The target is a CHRD domain-containing protein from a Chloroflexota bacterium, and the chain shown may be just one domain of it.

Target sequence: MVTPVHAPPPAAMVPMTAVFAIRPSSAGGAGGSVSVTLSGGTAHYHLVVTGLRPGSTHAIHDHLGSCAAAGSSNHLTVLAVPTASPAGVITVDTSVRAVDAGSGRIVIVYATANATVISGCADL

The site is a face of beta strands with adjoining loops. It offers hydrophobic side chains at Val19, Ala21, Val48 and Val89, a stretch without side chains at Gly31 and Gly32, and a charge at Arg23. Its loops include Gly51, Leu52, Pro86 and Ala87. The binder is a 77-residue minibinder.

Starting sequence: MKYKVSILAASPSLTKEELKKYKKEVLELAKKYGLEGVGSKKIVVDGIEFNFYYDDSTIIALFFPKNEVVLIELKKQ

Predicted starting complex, target first:
Amino acid sequence: MVTPVHAPPPAAMVPMTAVFAIRPSSAGGAGGSVSVTLSGGTAHYHLVVTGLRPGSTHAIHDHLGSCAAAGSSNHLTVLAVPTASPAGVITVDTSVRAVDAGSGRIVIVYATANATVISGCADL
Amino acid sequence: MKYKVSILAASPSLTKEELKKYKKEVLELAKKYGLEGVGSKKIVVDGIEFNFYYDDSTIIALFFPKNEVVLIELKKQ
């Protein structure tokens, strides 16, 4: 029995959080985590990105596709273009519309502020 | 040196007891290897690669136990 579908609570559900690994795309690439909280058609992303050169600036994008084919994945939005701390770490909090991603959803961390060379990727 | 130890992120599949163990292990490794100043270091223990990133105030550990993700922060007090 699914909870309360036949005697349901309101459509507004308890927020659900999933945590995904950002994995370096090559040795020395960006790592970290993406925490995704879904609430009311909104996806909140909390990113912690590590392994970056201190003070470097990185484009971070949301794409449709898989990390295995990240270079051919379809751009959805720019999540941030932040600068790494002295520890080589970036933290981002941003919200996007929750989209049904039949072809998969990924977060790409680029090696620079230019969205060309992929440094790390997370399959959501 | 005293640290405030926090979980910045952890896969929900990891139990509170596993995370407590990892917090202790990360703290012990940071002390054992004297992670000071600004830098990074990879320390491998029992097949787990602990990736440390640090500056004068903070040490961040990233590692992937059981192919999950854990991020732990040690903040100097």

Every structure and every effect on binding described here comes from computation rather than experiment. Each variant makes changes to the best binder so far, called the incumbent, and is compared with it.

We begin with Y54I and D55G in the binder's third strand, where Tyr54 grazes the target's Pro86 and Ala87 and Asp55 rests against both. The predicted verdict is strongly destabilizing for binding. The variant has no reliable placement on the target, so there are no new contacts to inspect. Glycine removes a contacting side chain and may loosen the strand, but its effect cannot be separated from that of the isoleucine.

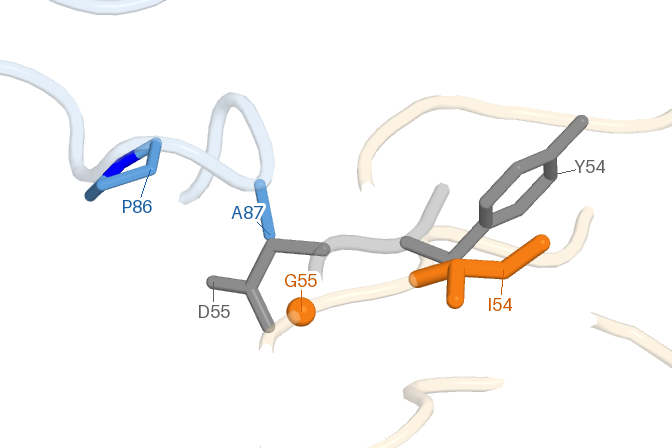
D55G and Y54I beside the target's Pro86 and Ala87, with old side chains in gray, new ones in orange and target residues in blue. The close-ups each come from a single predicted structure, whose polar contacts are dashed; the description keeps to bonds found in a majority of the models.

The next variant pairs A10K with Y54F. The binder's Ala10, in the first strand, brushes the target's Val19, while its Tyr54 skims the target's Pro86 and Ala87. In the prediction, the pair seems to hurt binding badly, and no dependable complex emerges. A long, charged lysine may be a poor neighbor for valine, though the missing tyrosine hydroxyl could also matter.

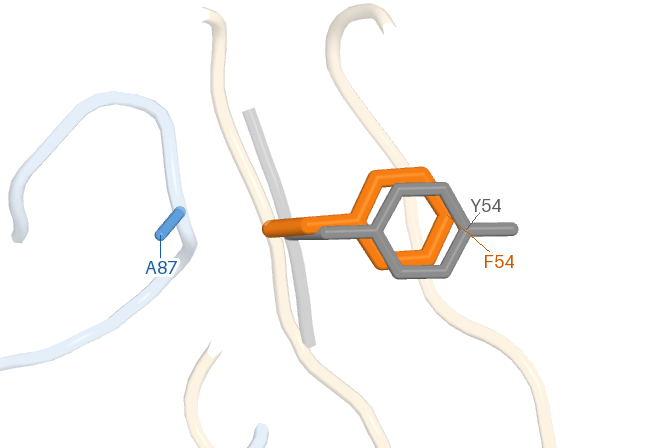
Y54F near the target's Ala87.

Now consider D55S and N67E. The binder's Asp55 lies against the target's Pro86 and Ala87, and its loop residue Asn67 hydrogen-bonds to the target's Arg23, partly through backbone. Association is predicted to be heavily disfavored relative to the incumbent, with the binding geometry left uncertain. Glutamate looks like a natural partner for arginine, but it is longer than asparagine and lacks a side-chain hydrogen-bond donor, so opposite charges may not be enough.

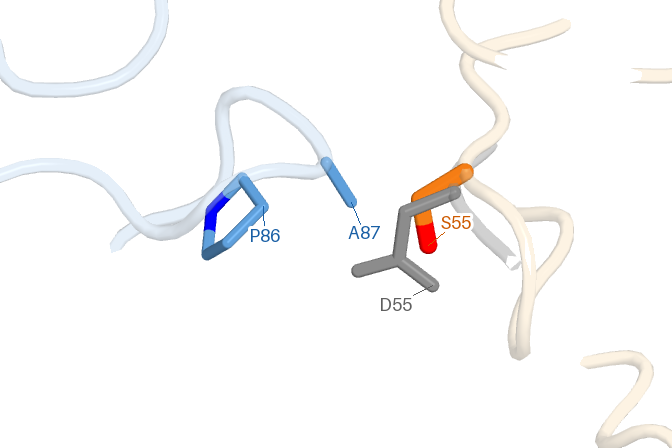
D55S with the target's Pro86 and Ala87.

S57K and F64Y both fall in binder loops. Ser57 has no lasting contact with the target, and Phe64 sits on the target's Ala21. According to the structural model, the pair increases binding, and this variant becomes the incumbent.

The binder's Tyr64 keeps the contact with the target's Ala21, adds one with Arg23, and hydrogen-bonds to the backbone of Ile22 and Gly32. Tyrosine is the likely source of the gain, since it preserves the ring and offers a hydroxyl to exposed backbone. The binder's Lys57 still makes no steady contact, although an indirect contribution remains possible. Elsewhere, the binder's Pro12 and Asp55 lose their packing against the target's Val19 and Pro86, respectively.

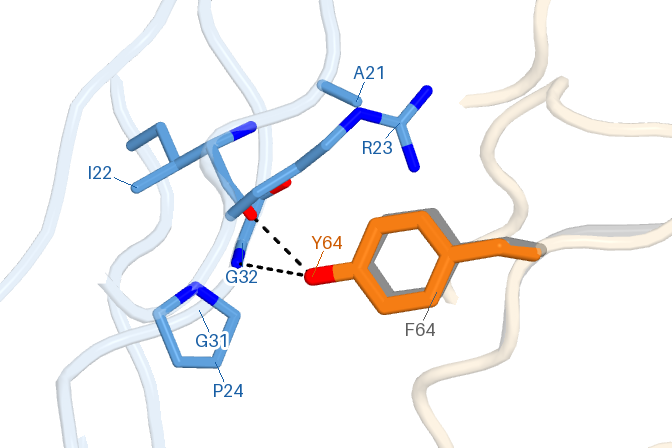
F64Y among the target's Ala21, Ile22, Arg23, Pro24, Gly31 and Gly32.

With S57K and F64Y carried forward, we turn to Y53F and D55N in the third strand. The binder's Tyr53 covers the target's Thr50 and Gly51, and its Asp55 now only grazes the target's Ala87. The binder is expected to show a large loss in affinity, and it finds no convincing placement. Both changes look conservative, which suggests that the hydroxyl, the negative charge or both matter in ways the contacts do not reveal.

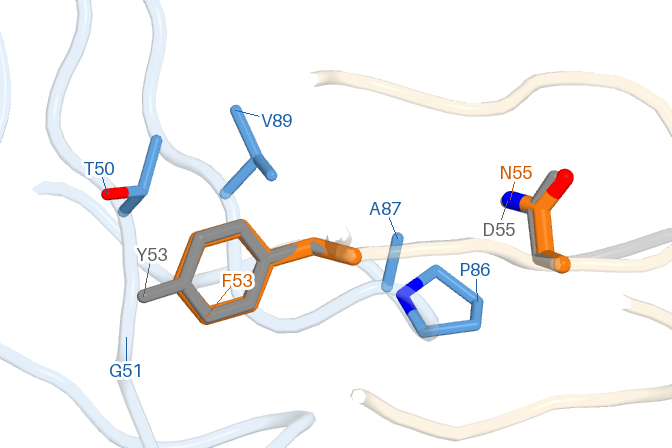
Y53F and D55N laid onto the incumbent's pose, near the target's Thr50, Gly51, Pro86, Ala87 and Val89.

Another variant combines L8F and L62H. The binder's Leu8, in the first strand, makes no persistent contact, whereas its Leu62, in the fourth, lies over the target's Gly31 and Gly32. The computed verdict is sharply destabilizing for binding, with no trustworthy bound structure. Glycines let a partner come close to the backbone, and a rigid, polar ring may fit there less well than leucine. The added bulk at position 8 could also interfere.

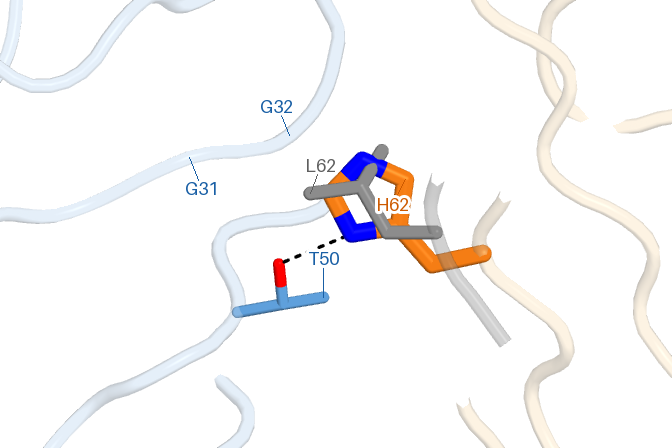
L62H opposite the target's Gly31, Gly32 and Thr50.

A10N and V69N each introduce an asparagine. The binder's Ala10 lightly touches the target's Val19, and its loop residue Val69 leans on the target's Ala21 and Ser33. As modelled, the changes appear to hurt binding severely, and the binder's position is unresolved. Polar amides are costly to remove from water, and these largely nonpolar neighbors may offer little in return.

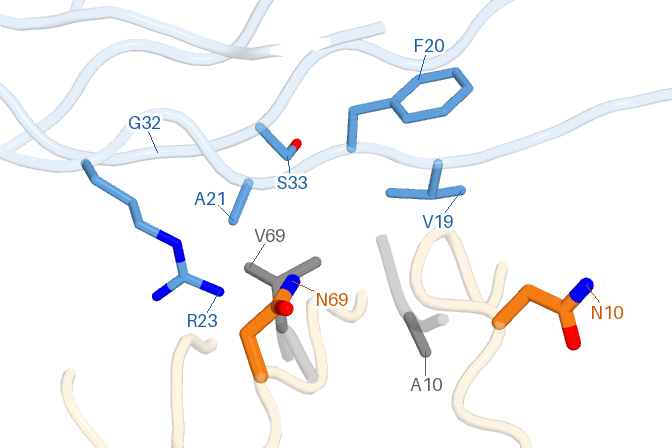
V69N and A10N with target residues including Val19, Ala21 and Ser33.

Take D55Y with L62F. The binder's Asp55 just reaches the target's Ala87, and its Leu62 covers the target's Gly31 and Gly32. Computed association is strongly disfavored relative to the incumbent, and no clear binding mode appears. Both replacements are larger, so crowding is a plausible cause: either ring could hold the binder's strands away from the target.

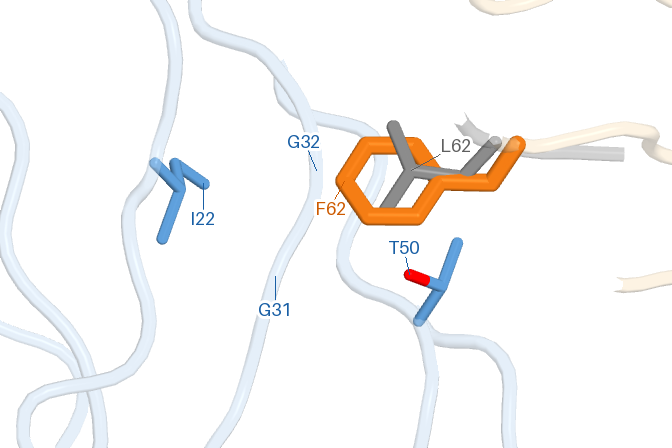
L62F beside the target's Ile22, Gly31, Gly32 and Thr50.

L62F also comes paired with I60T, in the same strand. The binder's Ile60 brushes the target's Thr50 and Val89, while its Leu62 sits over the target's glycine pair. The model indicates a steep decrease in binding and cannot place the binder with confidence. Threonine keeps isoleucine's branching but gives up hydrophobic surface, which may compound a poor fit of the phenylalanine.

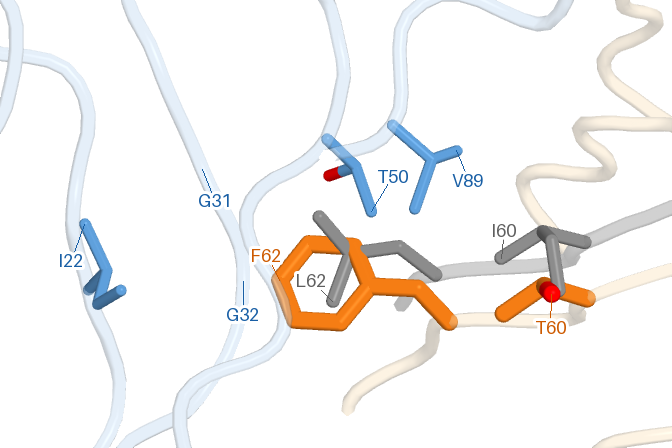
L62F and I60T with the target's Ile22, Gly31, Gly32, Thr50 and Val89.

Next come D55E and Y64D. The binder's Asp55 has a marginal contact with the target's Ala87. Its Tyr64 rests on the target's Ala21 and Arg23 and bonds to the backbone of Ile22 and Gly32. Predicted affinity falls far below the incumbent's, and no reliable complex is found. Aspartate is probably too short to reach the same backbone groups, and it has no ring to replace the lost packing.

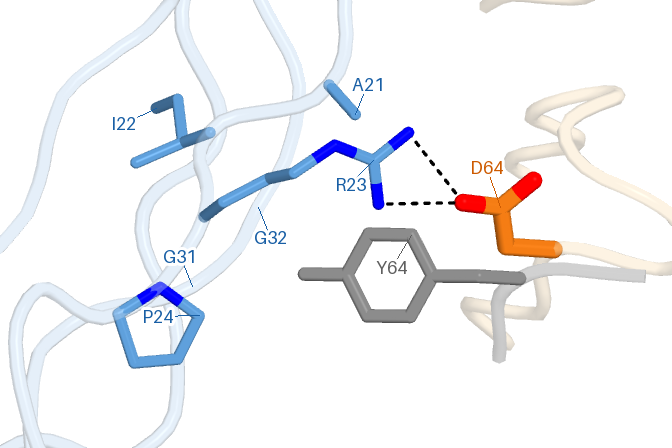
Y64D near the target's Ala21 through Pro24, Gly31 and Gly32.

Y53L and L62F remove an aromatic ring from one binder strand and add one to another. Tyr53 contacts the target's Thr50 and Gly51, and Leu62 contacts the target's Gly31 and Gly32. The modelled verdict is highly destabilizing for binding, with the docking left in doubt. L62F has now fared poorly with three different partners, which casts suspicion on phenylalanine here, although none of these variants tests it alone.

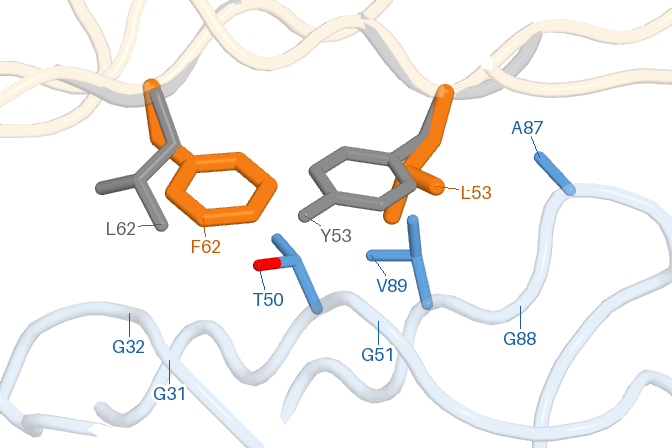
Y53L and L62F laid onto the incumbent's pose, with target residues including Gly31, Gly32, Thr50 and Gly51.

L8A and A10L exchange side-chain sizes within the binder's first strand. Leu8 has no steady partner on the target, and Ala10 skims the target's Val19. In the calculation, the exchange seems to hurt binding greatly.

Here there is a complex to examine. The binder's Ala8 makes no lasting contact, and its Leu10 still only skims the target's Val19. The binder's Ala9, Val38 and Leu62 gain contacts with the target's Val19, Ala87 and Thr50, respectively, while its Tyr64 and Val69 lose their packing on the target's Arg23 and Ser33. The binder may have shifted at the expense of that loop, so new contacts need not mean a better interface.

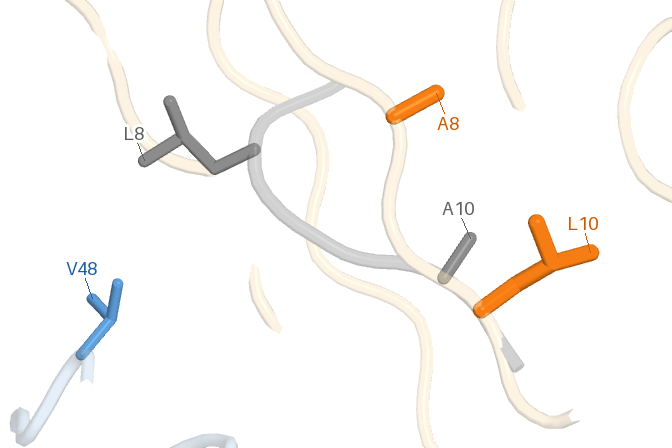
A10L and L8A with the target's Val48.

Now we combine Y54F and L71H. The binder's Tyr54 grazes the target's Ala87, and its Leu71, in the fifth strand, lies against the target's Gly32, Ser33 and Val48. Predicted association is much less favorable than for the incumbent, and the bound arrangement is uncertain. Burying a polar histidine against valine is a plausible penalty, though Y54F may share the blame.

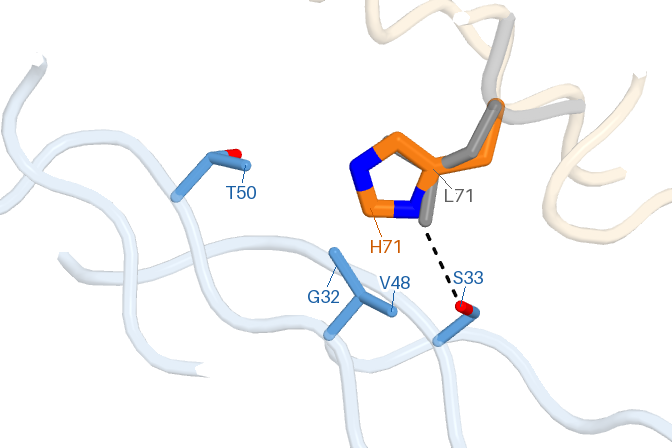
L71H facing the target's Gly32, Ser33, Val48 and Thr50.

Consider L8I with Y64E. The binder's Leu8 lacks a steady contact, while its Tyr64 engages the target's Ala21, Ile22, Arg23 and Gly32. According to the model, binding decreases greatly, and no credible placement results. Glutamate reaches farther than aspartate, but neither normally donates a side-chain hydrogen bond. Together, the two acidic variants suggest that attraction to the target's Arg23 cannot stand in for a ring and hydroxyl.

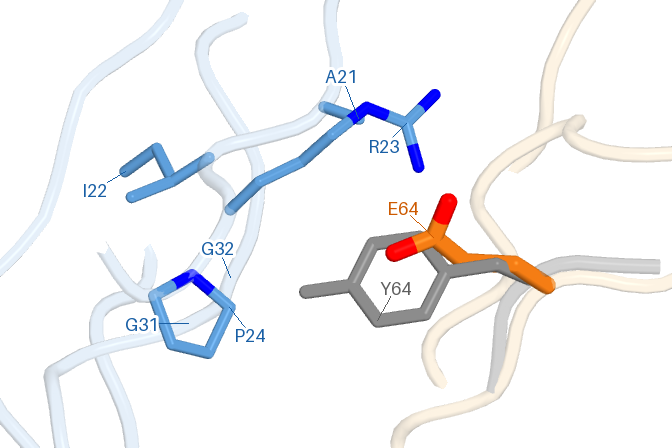
Y64E laid onto the incumbent's pose, beside the target's Ala21 through Pro24, Gly31 and Gly32.

Y53V and Y54V replace adjacent binder tyrosines. The first rests on the target's Thr50 and Gly51, and the second brushes the target's Ala87. The binder is expected to lose a great deal of affinity. Its Val53 meets the target's Thr50 and Val89 but no longer Gly51, its Val54 still brushes the target's Ala87, and its Val38 gains a contact with that alanine. Valine suits a strand, but it probably cannot cover the target's Gly51 as a broad, flat ring does.

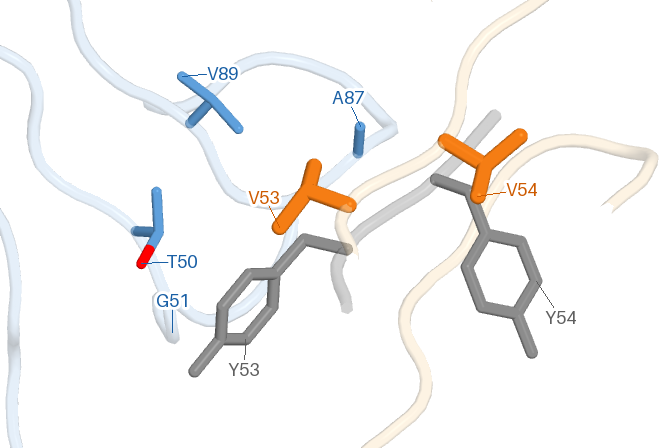
Y53V and Y54V with the target's Thr50, Gly51, Ala87 and Val89.

Y64F and N67M lie in the same binder loop. Tyr64 hydrogen-bonds to the target backbone at Ile22 and Gly32, and Asn67 does so with the target's Arg23. The predicted verdict is severely destabilizing for binding, without a well-defined complex. Phenylalanine was compatible with a modelled complex in the starting design, so the likely problem is losing the polar side-chain groups at both positions together.

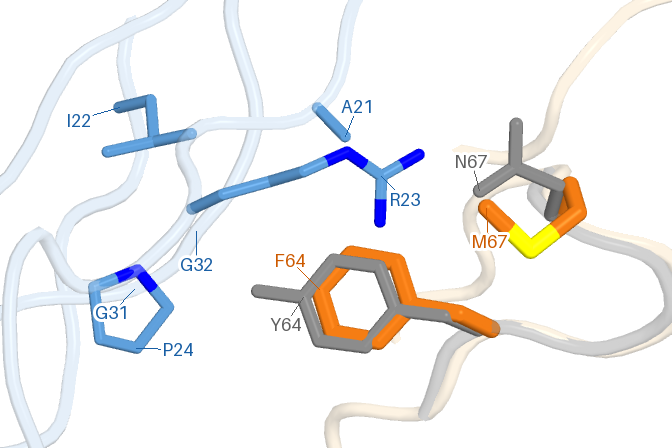
Y64F and N67M near target residues including Ile22, Arg23 and Gly32.

Another pairing is S40R with L71V. The binder's Ser40, in the second strand, makes no lasting contact, and its Leu71 touches the target's Gly32, Ser33 and Val48. In the prediction, the pair seems to help binding, and both changes pass into the new incumbent.

The binder's Arg40 lies against the target's Gly51 and hydrogen-bonds to the backbone of Leu52. Of the leucine's target contacts, Val71 keeps only Val48. The binder's Pro12 and Asp55 also regain their packing on the target's Val19 and Pro86. Arginine probably spans a gap that serine cannot, while the smaller, still nonpolar valine may let the surfaces settle together. Neither change can be given the credit alone.

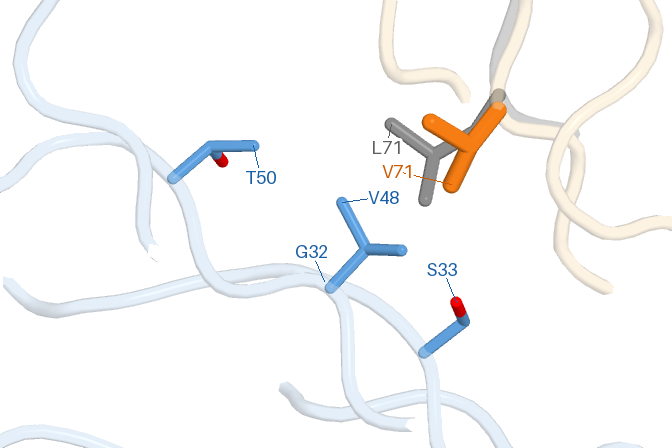
L71V facing the target's Gly32, Ser33, Val48 and Thr50.

On this background come A9Y and A10F in the binder's first strand. Ala9 lightly touches the target's Val19, Ser33 and Ser35, and Ala10 grazes the same valine. Modelled association is strongly disfavored relative to the incumbent, and the binder has no dependable position. There may be too little room for two aromatic rings, either at the interface or within the binder's own fold.

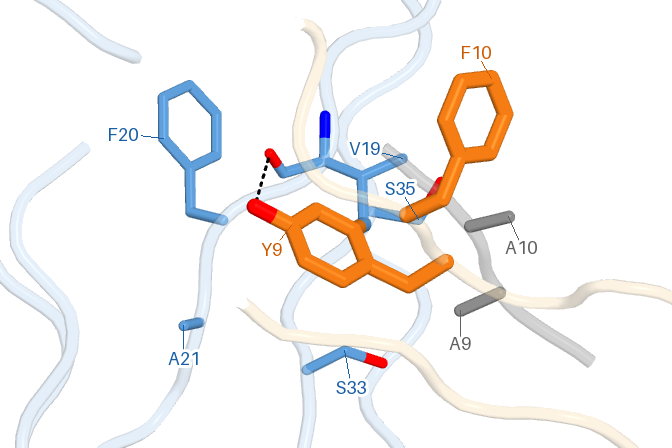
A9Y and A10F beside the target's Val19, Phe20, Ala21, Ser33 and Ser35.

The best design overall carries S40R, S57K, F64Y and L71V. It is predicted to bind far better than the starting design, and its interface is modelled with confidence.

Final sequence: MKYKVSILAASPSLTKEELKKYKKEVLELAKKYGLEGVGRKKIVVDGIEFNFYYDDKTIIALFYPKNEVVVIELKKQ

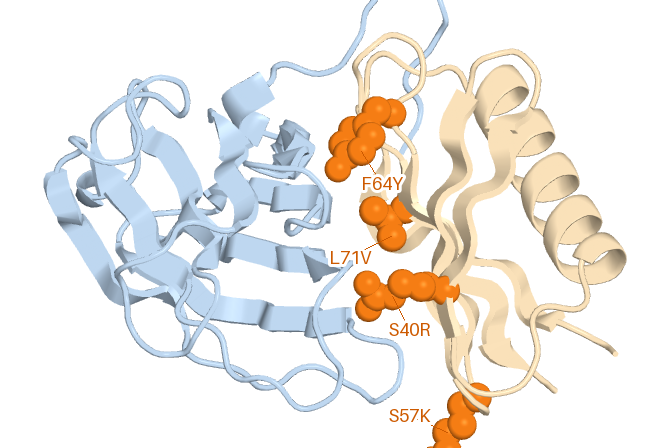
The whole final complex, with the target in pale blue, the binder in pale orange and the side chains that differ from the start as orange spheres.

What, then, does this target want? The predictions favor a compact nonpolar surface accompanied by side chains that can reach the target's backbone. In the binder, Leu62 covers the target's Gly31, Gly32 and Thr50; Leu8 and Val71 meet the target's Val48; Ile60 meets the target's Val89; and Val69 rests on the target's Ala21 and Ser33. The binder's Tyr53 supplies a flat ring over the target's Thr50 and Gly51, its Asp55 lies on the target's Pro86 and Ala87, and its Pro12 touches the target's Val19. For hydrogen bonds, the favored binder residues are tyrosine at 64 for the target's Ile22 and Gly32 backbone, arginine at 40 for its Leu52 backbone, and asparagine at 67 for its Arg23.

Because the changes come in pairs, the cautions for individual binder positions are inferences. The predictions favor keeping alanine at 9 and 10, tyrosine at 53 and 54, aspartate at 55 and asparagine at 67. They argue against rings at 62, polar side chains at 60, 69 and 71, and acidic replacements at 64 or 67, even with the target's arginine close by.